Designing a minibinder against a fumarylacetoacetase-like protein

The target is a fumarylacetoacetase-like C-terminal domain-containing protein.

Target sequence: MELKVKNSSESYVINPTKIICLGLNYASHVKEHDIEHATNKYKEPPKKPILFLKTPNCLIGPHENIVYPNILKEIEFPRMDYEGELAVIMKKRAKNVKKEKAFDYILGYTCFNDVTARDMQRHDISSKKPWFRSKSLDTFGPIGPLIVKTEDIKDPNNLKIETILNDEVVQSANTKDMVFKVDFLIEYISNFFTLKPGDIIVTGTPSGIGPLQPKDKIEVRIERIGTLKNQVIEEIKDSRN

Starting binder sequence: GLEETLDYVEKNIDSMTKEELEKYYYFLVPVLRKNGREIFKENGEFYERVDRVYFKLKLALEKM

Backbone model:
Amino acid sequence: MELKVKNSSESYVINPTKIICLGLNYASHVKEHDIEHATNKYKEPPKKPILFLKTPNCLIGPHENIVYPNILKEIEFPRMDYEGELAVIMKKRAKNVKKEKAFDYILGYTCFNDVTARDMQRHDISSKKPWFRSKSLDTFGPIGPLIVKTEDIKDPNNLKIETILNDEVVQSANTKDMVFKVDFLIEYISNFFTLKPGDIIVTGTPSGIGPLQPKDKIEVRIERIGTLKNQVIEEIKDSRN
Amino acid sequence: GLEETLDYVEKNIDSMTKEELEKYYYFLVPVLRKNGREIFKENGEFYERVDRVYFKLKLALEKM
């Protein structure tokens, strides 16, 4: 998959070795999580980043379709959610990077929709299982619309982020409200494993998550980056649609 | 109504029989399927409460 670079004739081939995602990286979303799981466990934001994976098969570009998979109906886990997030694309090999140098390792920024099979995730969490499968279904990782290079974003930790469902704003926040900022995340993650050129860090979603269904239009808009647009369709294999 | 049903389930779910769990589960499924989008638009927090109770019933039935 290929994304254009803003204000350039360049395009970049998106081919990550890994997509590292953040759970509970906005205080408002921590509240949603505790209410959703009927716990009081996360009264405060987590003290350390909560990391999980999306597998690269999930990636789709601008205007490509999010597919509501038949498997969700078959296993009676029907809820599929949007999550608008800022994504960071790595420029070069990063291992043991200090946060003061973190931006030297970033190619640029884009929008991401961390689409989630919510019932599947809740079931896996309740069973104390890794939940990455709920994040990694085909088409569950829309990315785009383009890449904004690091030098063209003064501060990725201060950008308005919005999610728009069928022309209504459903998430509205600022990346300054992230618990763990972009530069810290690079330092933290690079101490555990090597980040390679093209690897993606997806930095978390604010409050206001909610369900997607077939025929929905979903947008993730980030200040100075643009608007990522996708629509939801039902998987073709069901002939009774 | 619906809020009163949620209050009752939240208070009593740990002591419900399978028959009671099924009663409330099958009451909430069509609420979410038919009215969920409108509930979400009107009050996202209330939508999440309805959905949370539905999912607790689902898990409780699974364990039986």

All structures and outcomes here are computed rather than measured, with each effect judged by comparing predicted interfaces.

1. What does R37->Y do in the binder's second helix? Result: It is predicted to weaken binding greatly, and the model cannot place the candidate reliably. The arginine forms a salt bridge with target D216, rests against Q213 and hydrogen bonds to the backbone of P211. Tyrosine is neutral and rigid, so it probably cannot do these jobs together.

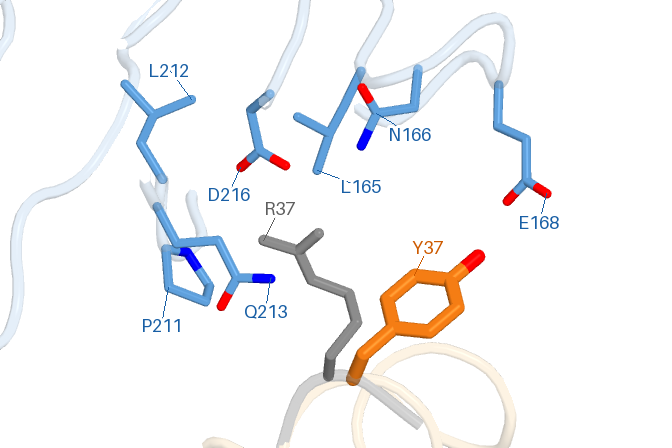
R37->Y is overlaid on the earlier pose near target P211, Q213 and D216, with the old side chain gray, the new one orange and target residues blue. Throughout, dashed lines are the polar contacts of just the one model drawn; the text goes by what most predictions agree on, which may be fewer bonds.

2. How does Y47->Q, in the binder's third helix, fare? Result: The candidate ranks far worse than the starting design and has no dependable docking position. The tyrosine lies against P211 in a target loop. Aromatic rings make good partners for proline, and a flexible, polar glutamine likely offers too little flat surface.

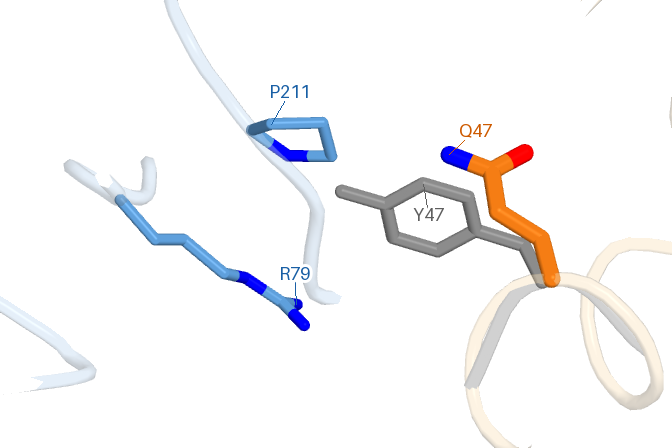
Y47->Q is overlaid on the earlier pose beside target R79 and P211.

3. What happens with D51->E, which lengthens an acid in the third helix? Result: Computed binding drops steeply, and the binder's placement becomes uncertain. The aspartate forms salt bridges with target R79 and R122, close to the like charge of target D119. Since glutamate keeps the charge, its extra reach is the likely problem.

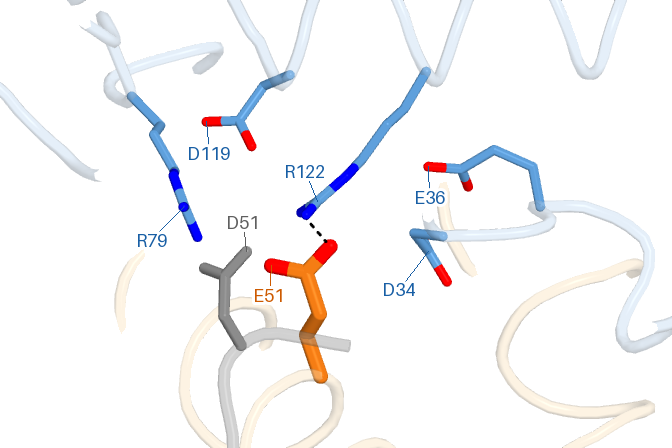
D51->E is shown with target R79, D119 and R122.

4. What comes of P30->D in the second helix? Result: This mutation is predicted to strengthen binding, and the candidate becomes the best design so far. Neither residue keeps a regular contact with the target, but elsewhere binder Y54 gains a hydrogen bond to target D119. Proline disrupts backbone hydrogen bonding within a helix, so removing it may help the binder settle into shape.

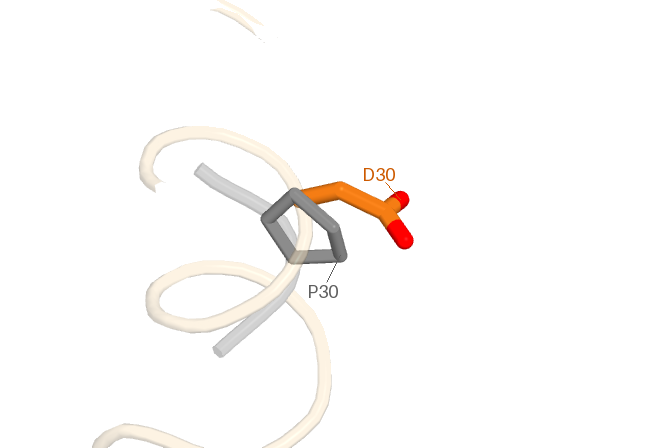
P30->D is shown, with no target residue near enough to draw.

5. With D30 carried forward, what does Y54->P do in the third helix? Result: The candidate ranks worse. The hydrogen bond to target D119 disappears, and proline makes no lasting contact in its place. Binder R37 and K58 also lose their hydrogen bonds to the backbones of target P211 and E76. A new salt bridge from binder E48 to target R122 and some K58 packing on E76 apparently do not compensate.

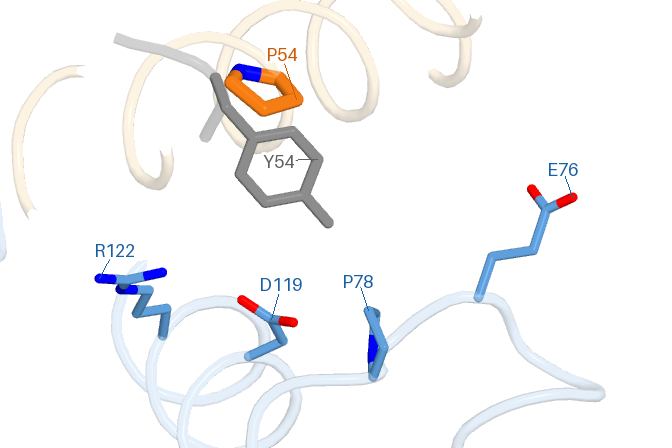
Y54->P is shown with target E76, P78, D119 and R122.

6. How does a small polar side chain, R37->S, compare? Result: Predicted binding is much weaker, and no trustworthy pose emerges. Serine can hydrogen bond, but it is uncharged and probably too short to reach target D216 or the backbone of P211 as arginine does.

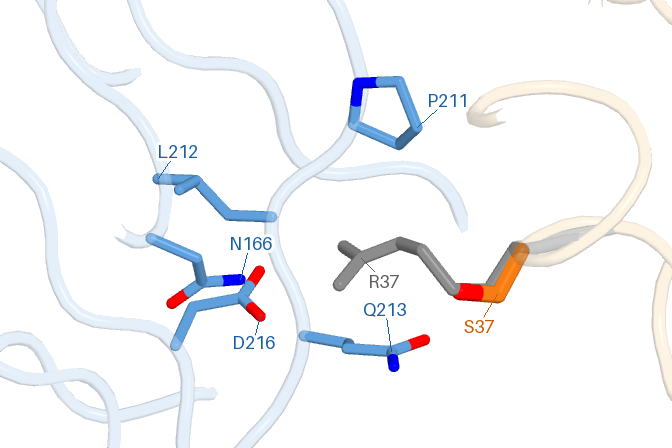
R37->S is overlaid on the earlier pose near target P211, Q213 and D216.

7. What is the effect of G44->P in the third helix? Result: Computed binding goes up, making this the best design so far. Neither glycine nor proline consistently touches the target, so the contacts do not explain the gain. One possibility is that trading a very flexible residue for a rigid one steadies the early part of the helix, where proline is often tolerated.

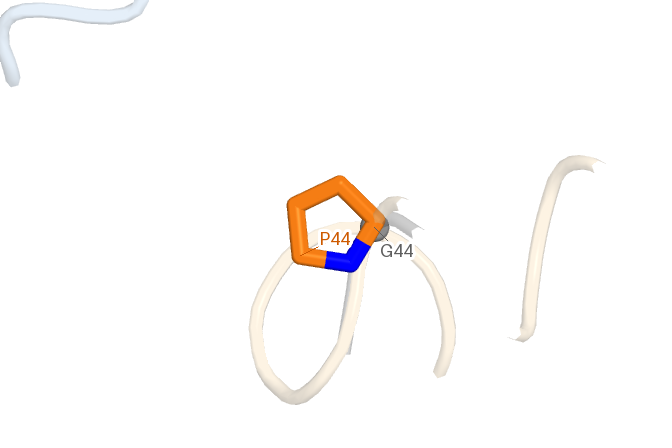
G44->P is shown, with no target residue within drawing distance.

8. Now that the binder carries D30 and P44, how does Y47->Q do? Result: It again ranks far worse, with no reliable placement on the target. The same outcome in both backgrounds supports the idea that the tyrosine ring against target P211 anchors the binder.

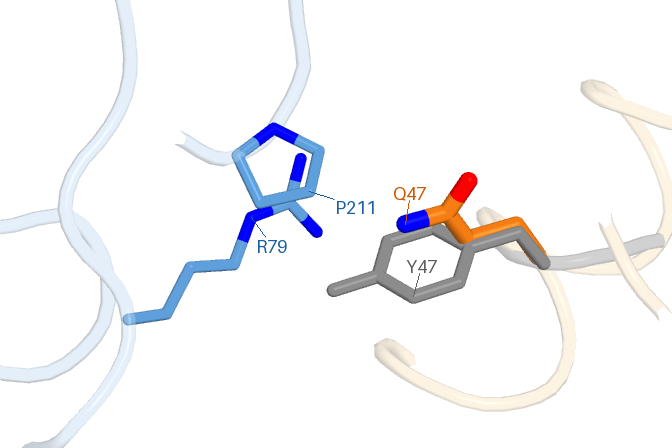
Y47->Q is superimposed on the earlier pose next to target R79 and P211.

9. What follows from R52->W in the third helix? Result: Computed binding goes down. The arginine only grazes target D34 and R122, whereas tryptophan packs against E36 and R122, and binder E48 gains a salt bridge to R122. These added contacts do not account for the decline. A positive charge may simply suit the nearby acidic target loop better than a bulky ring.

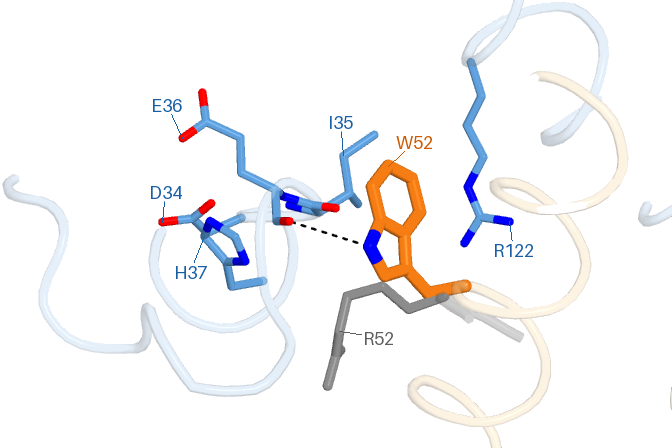
R52->W is shown with target D34, E36 and R122.

10. What does D51->E do alongside D30 and P44? Result: It is predicted to weaken binding sharply. The glutamate still touches target R79 and pairs with R122, but the salt bridge to R79 is gone and the binder shifts. Binder Y25, Y26 and V29 now meet target E76, while binder K58 loses its hydrogen bond to the E76 backbone and its contact with F77. The shorter aspartate seems better spaced to engage both arginines.

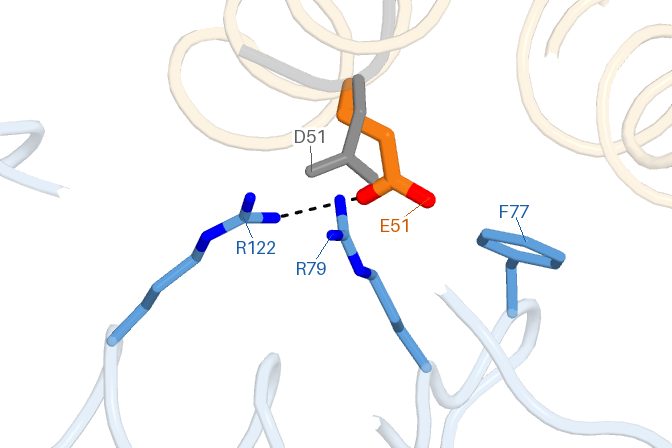
D51->E is shown with target F77, R79 and R122.

11. How does R37->K, which keeps the positive charge, perform? Result: The candidate ranks far below the best design so far. Lysine preserves the salt bridge to target D216 but loses the packing on Q213 and the hydrogen bond to the P211 backbone. Together with the tyrosine and serine results, this suggests that the site needs arginine's broad, branched tip as well as its charge.

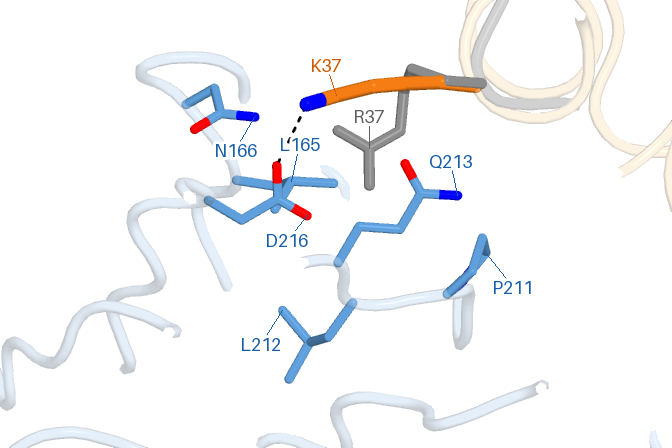
R37->K is shown with target P211, Q213 and D216.

12. What happens when F55->I puts a branched aliphatic residue in the third helix? Result: Computed binding falls a long way, and the model settles on no convincing pose. The phenylalanine lies across D119, R122 and H123 on a target helix. Isoleucine is also hydrophobic, but it probably lacks the reach and flat face to cover this patch.

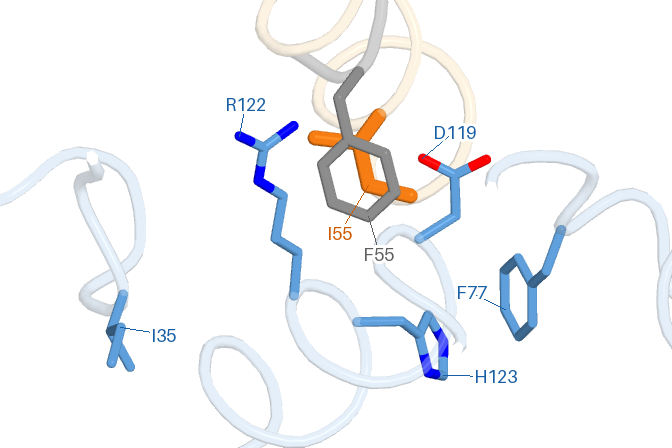
F55->I is shown with target D119, R122 and H123.

13. And what about F55->Y, which adds a hydroxyl to the ring? Result: This too is predicted to weaken binding greatly. Tyrosine stays against target R122 and hydrogen bonds to the backbone of H123, but it no longer packs on D119 or H123. Binder E62 also loses its hydrogen bond to H123. The site appears to fit phenylalanine closely, tolerating neither isoleucine's shape nor an added polar group.

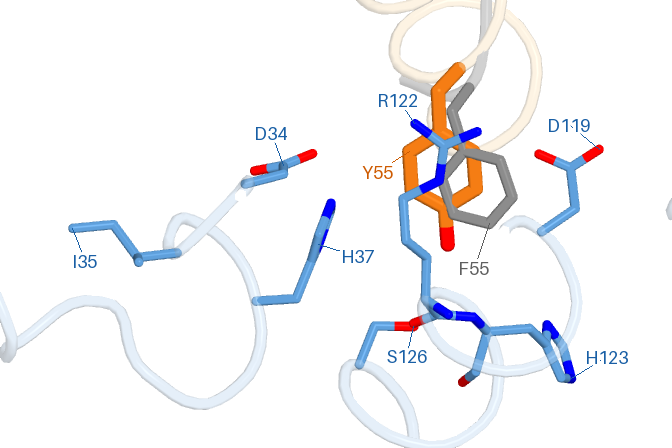
F55->Y is shown with target D119, R122, H123 and S126.

14. What does shortening an acid with E48->D do in the third helix? Result: The candidate ranks worse. Glutamate forms a salt bridge with target R79, while aspartate holds no stable contact and presumably falls short. Binder position 51 engages the same arginine yet favors aspartate, so the preferred length of an acid depends on where it sits.

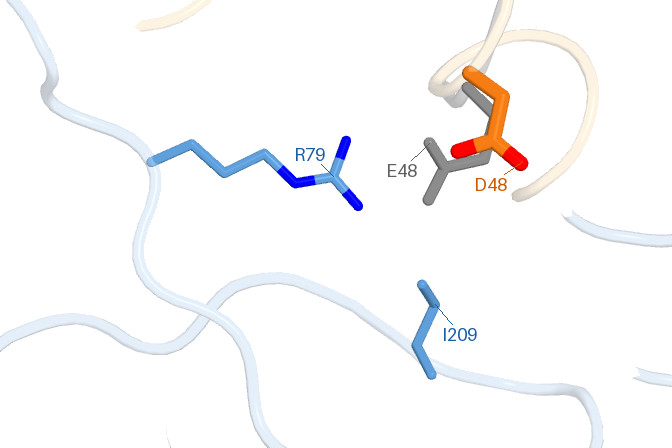
E48->D is shown with target R79 and I209.

15. What comes of reversing a charge with E62->R, near the end of the third helix? Result: Predicted binding weakens considerably. Glutamate hydrogen bonds to target H123, whereas arginine only brushes it. A carboxylate readily accepts a hydrogen bond from histidine, and arginine, a donor, is probably a poor replacement.

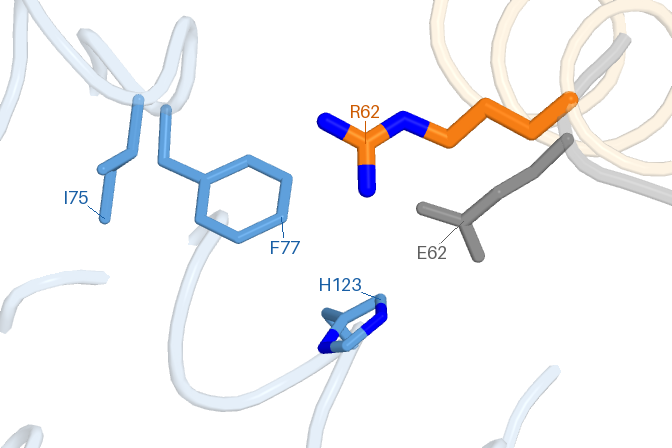
E62->R is shown with target I75, F77 and H123.

16. How does Y54->L, a nonpolar replacement, fare? Result: It ranks far worse than the best design so far. Leucine makes no persistent target contact, so the hydrogen bond to target D119 is lost, as is the one from binder R37 to the P211 backbone. New packing of binder K41 on target E168 and binder K58 on target E76 does not offset this. Proline loses those same bonds, which suggests that tyrosine helps hold the whole binder in register. The contacts do not explain why leucine fares worse than proline.

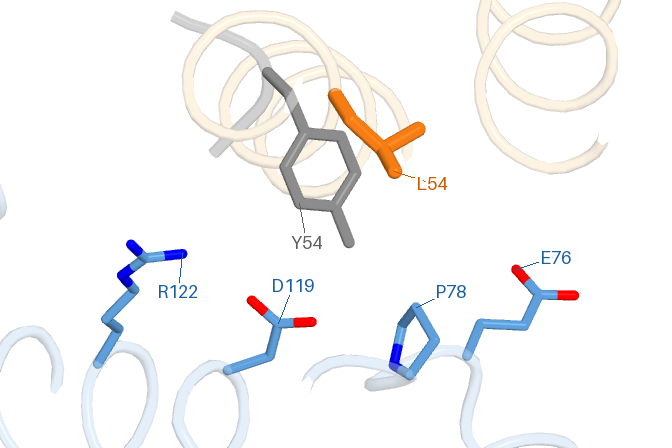
Y54->L is shown with target E76, P78, D119 and R122.

The best design overall is candidate 7, which carries P30->D + G44->P. It ranks far better than the starting design, and its interface is predicted with confidence.

Final binder sequence: GLEETLDYVEKNIDSMTKEELEKYYYFLVDVLRKNGREIFKENPEFYERVDRVYFKLKLALEKM

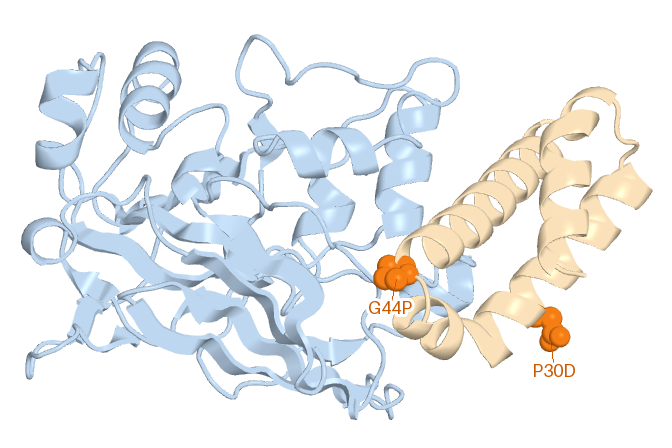
The whole final complex is shown with the target pale blue, the binder pale orange and the side chains that differ from the start as orange spheres.

What does this target want from a binder? Around target P211, the predictions favor arginine at binder position 37, reaching Q213, D216 and the loop backbone, and a tyrosine ring at 47. For target R79 and R122, they favor acids of particular lengths: glutamate at binder position 48 for R79, and aspartate at 51 for both. Along the target helix bearing D119 and H123, they favor tyrosine at binder position 54, phenylalanine at 55 and glutamate at 62. Binder F40 on target G210 and P211, K58 on E76 and F77, and L59 on S126 complete the modelled interface, though none of these is mutated here.

The predictions argue against even conservative swaps at the tested contact positions, including lysine for arginine, tyrosine for phenylalanine and one acid for the other. They also disfavor tryptophan at binder position 52, despite its added packing. The computed gains come from aspartate at 30 and proline at 44, so the favored approach is to keep the contacting side chains and adjust the helices that support them.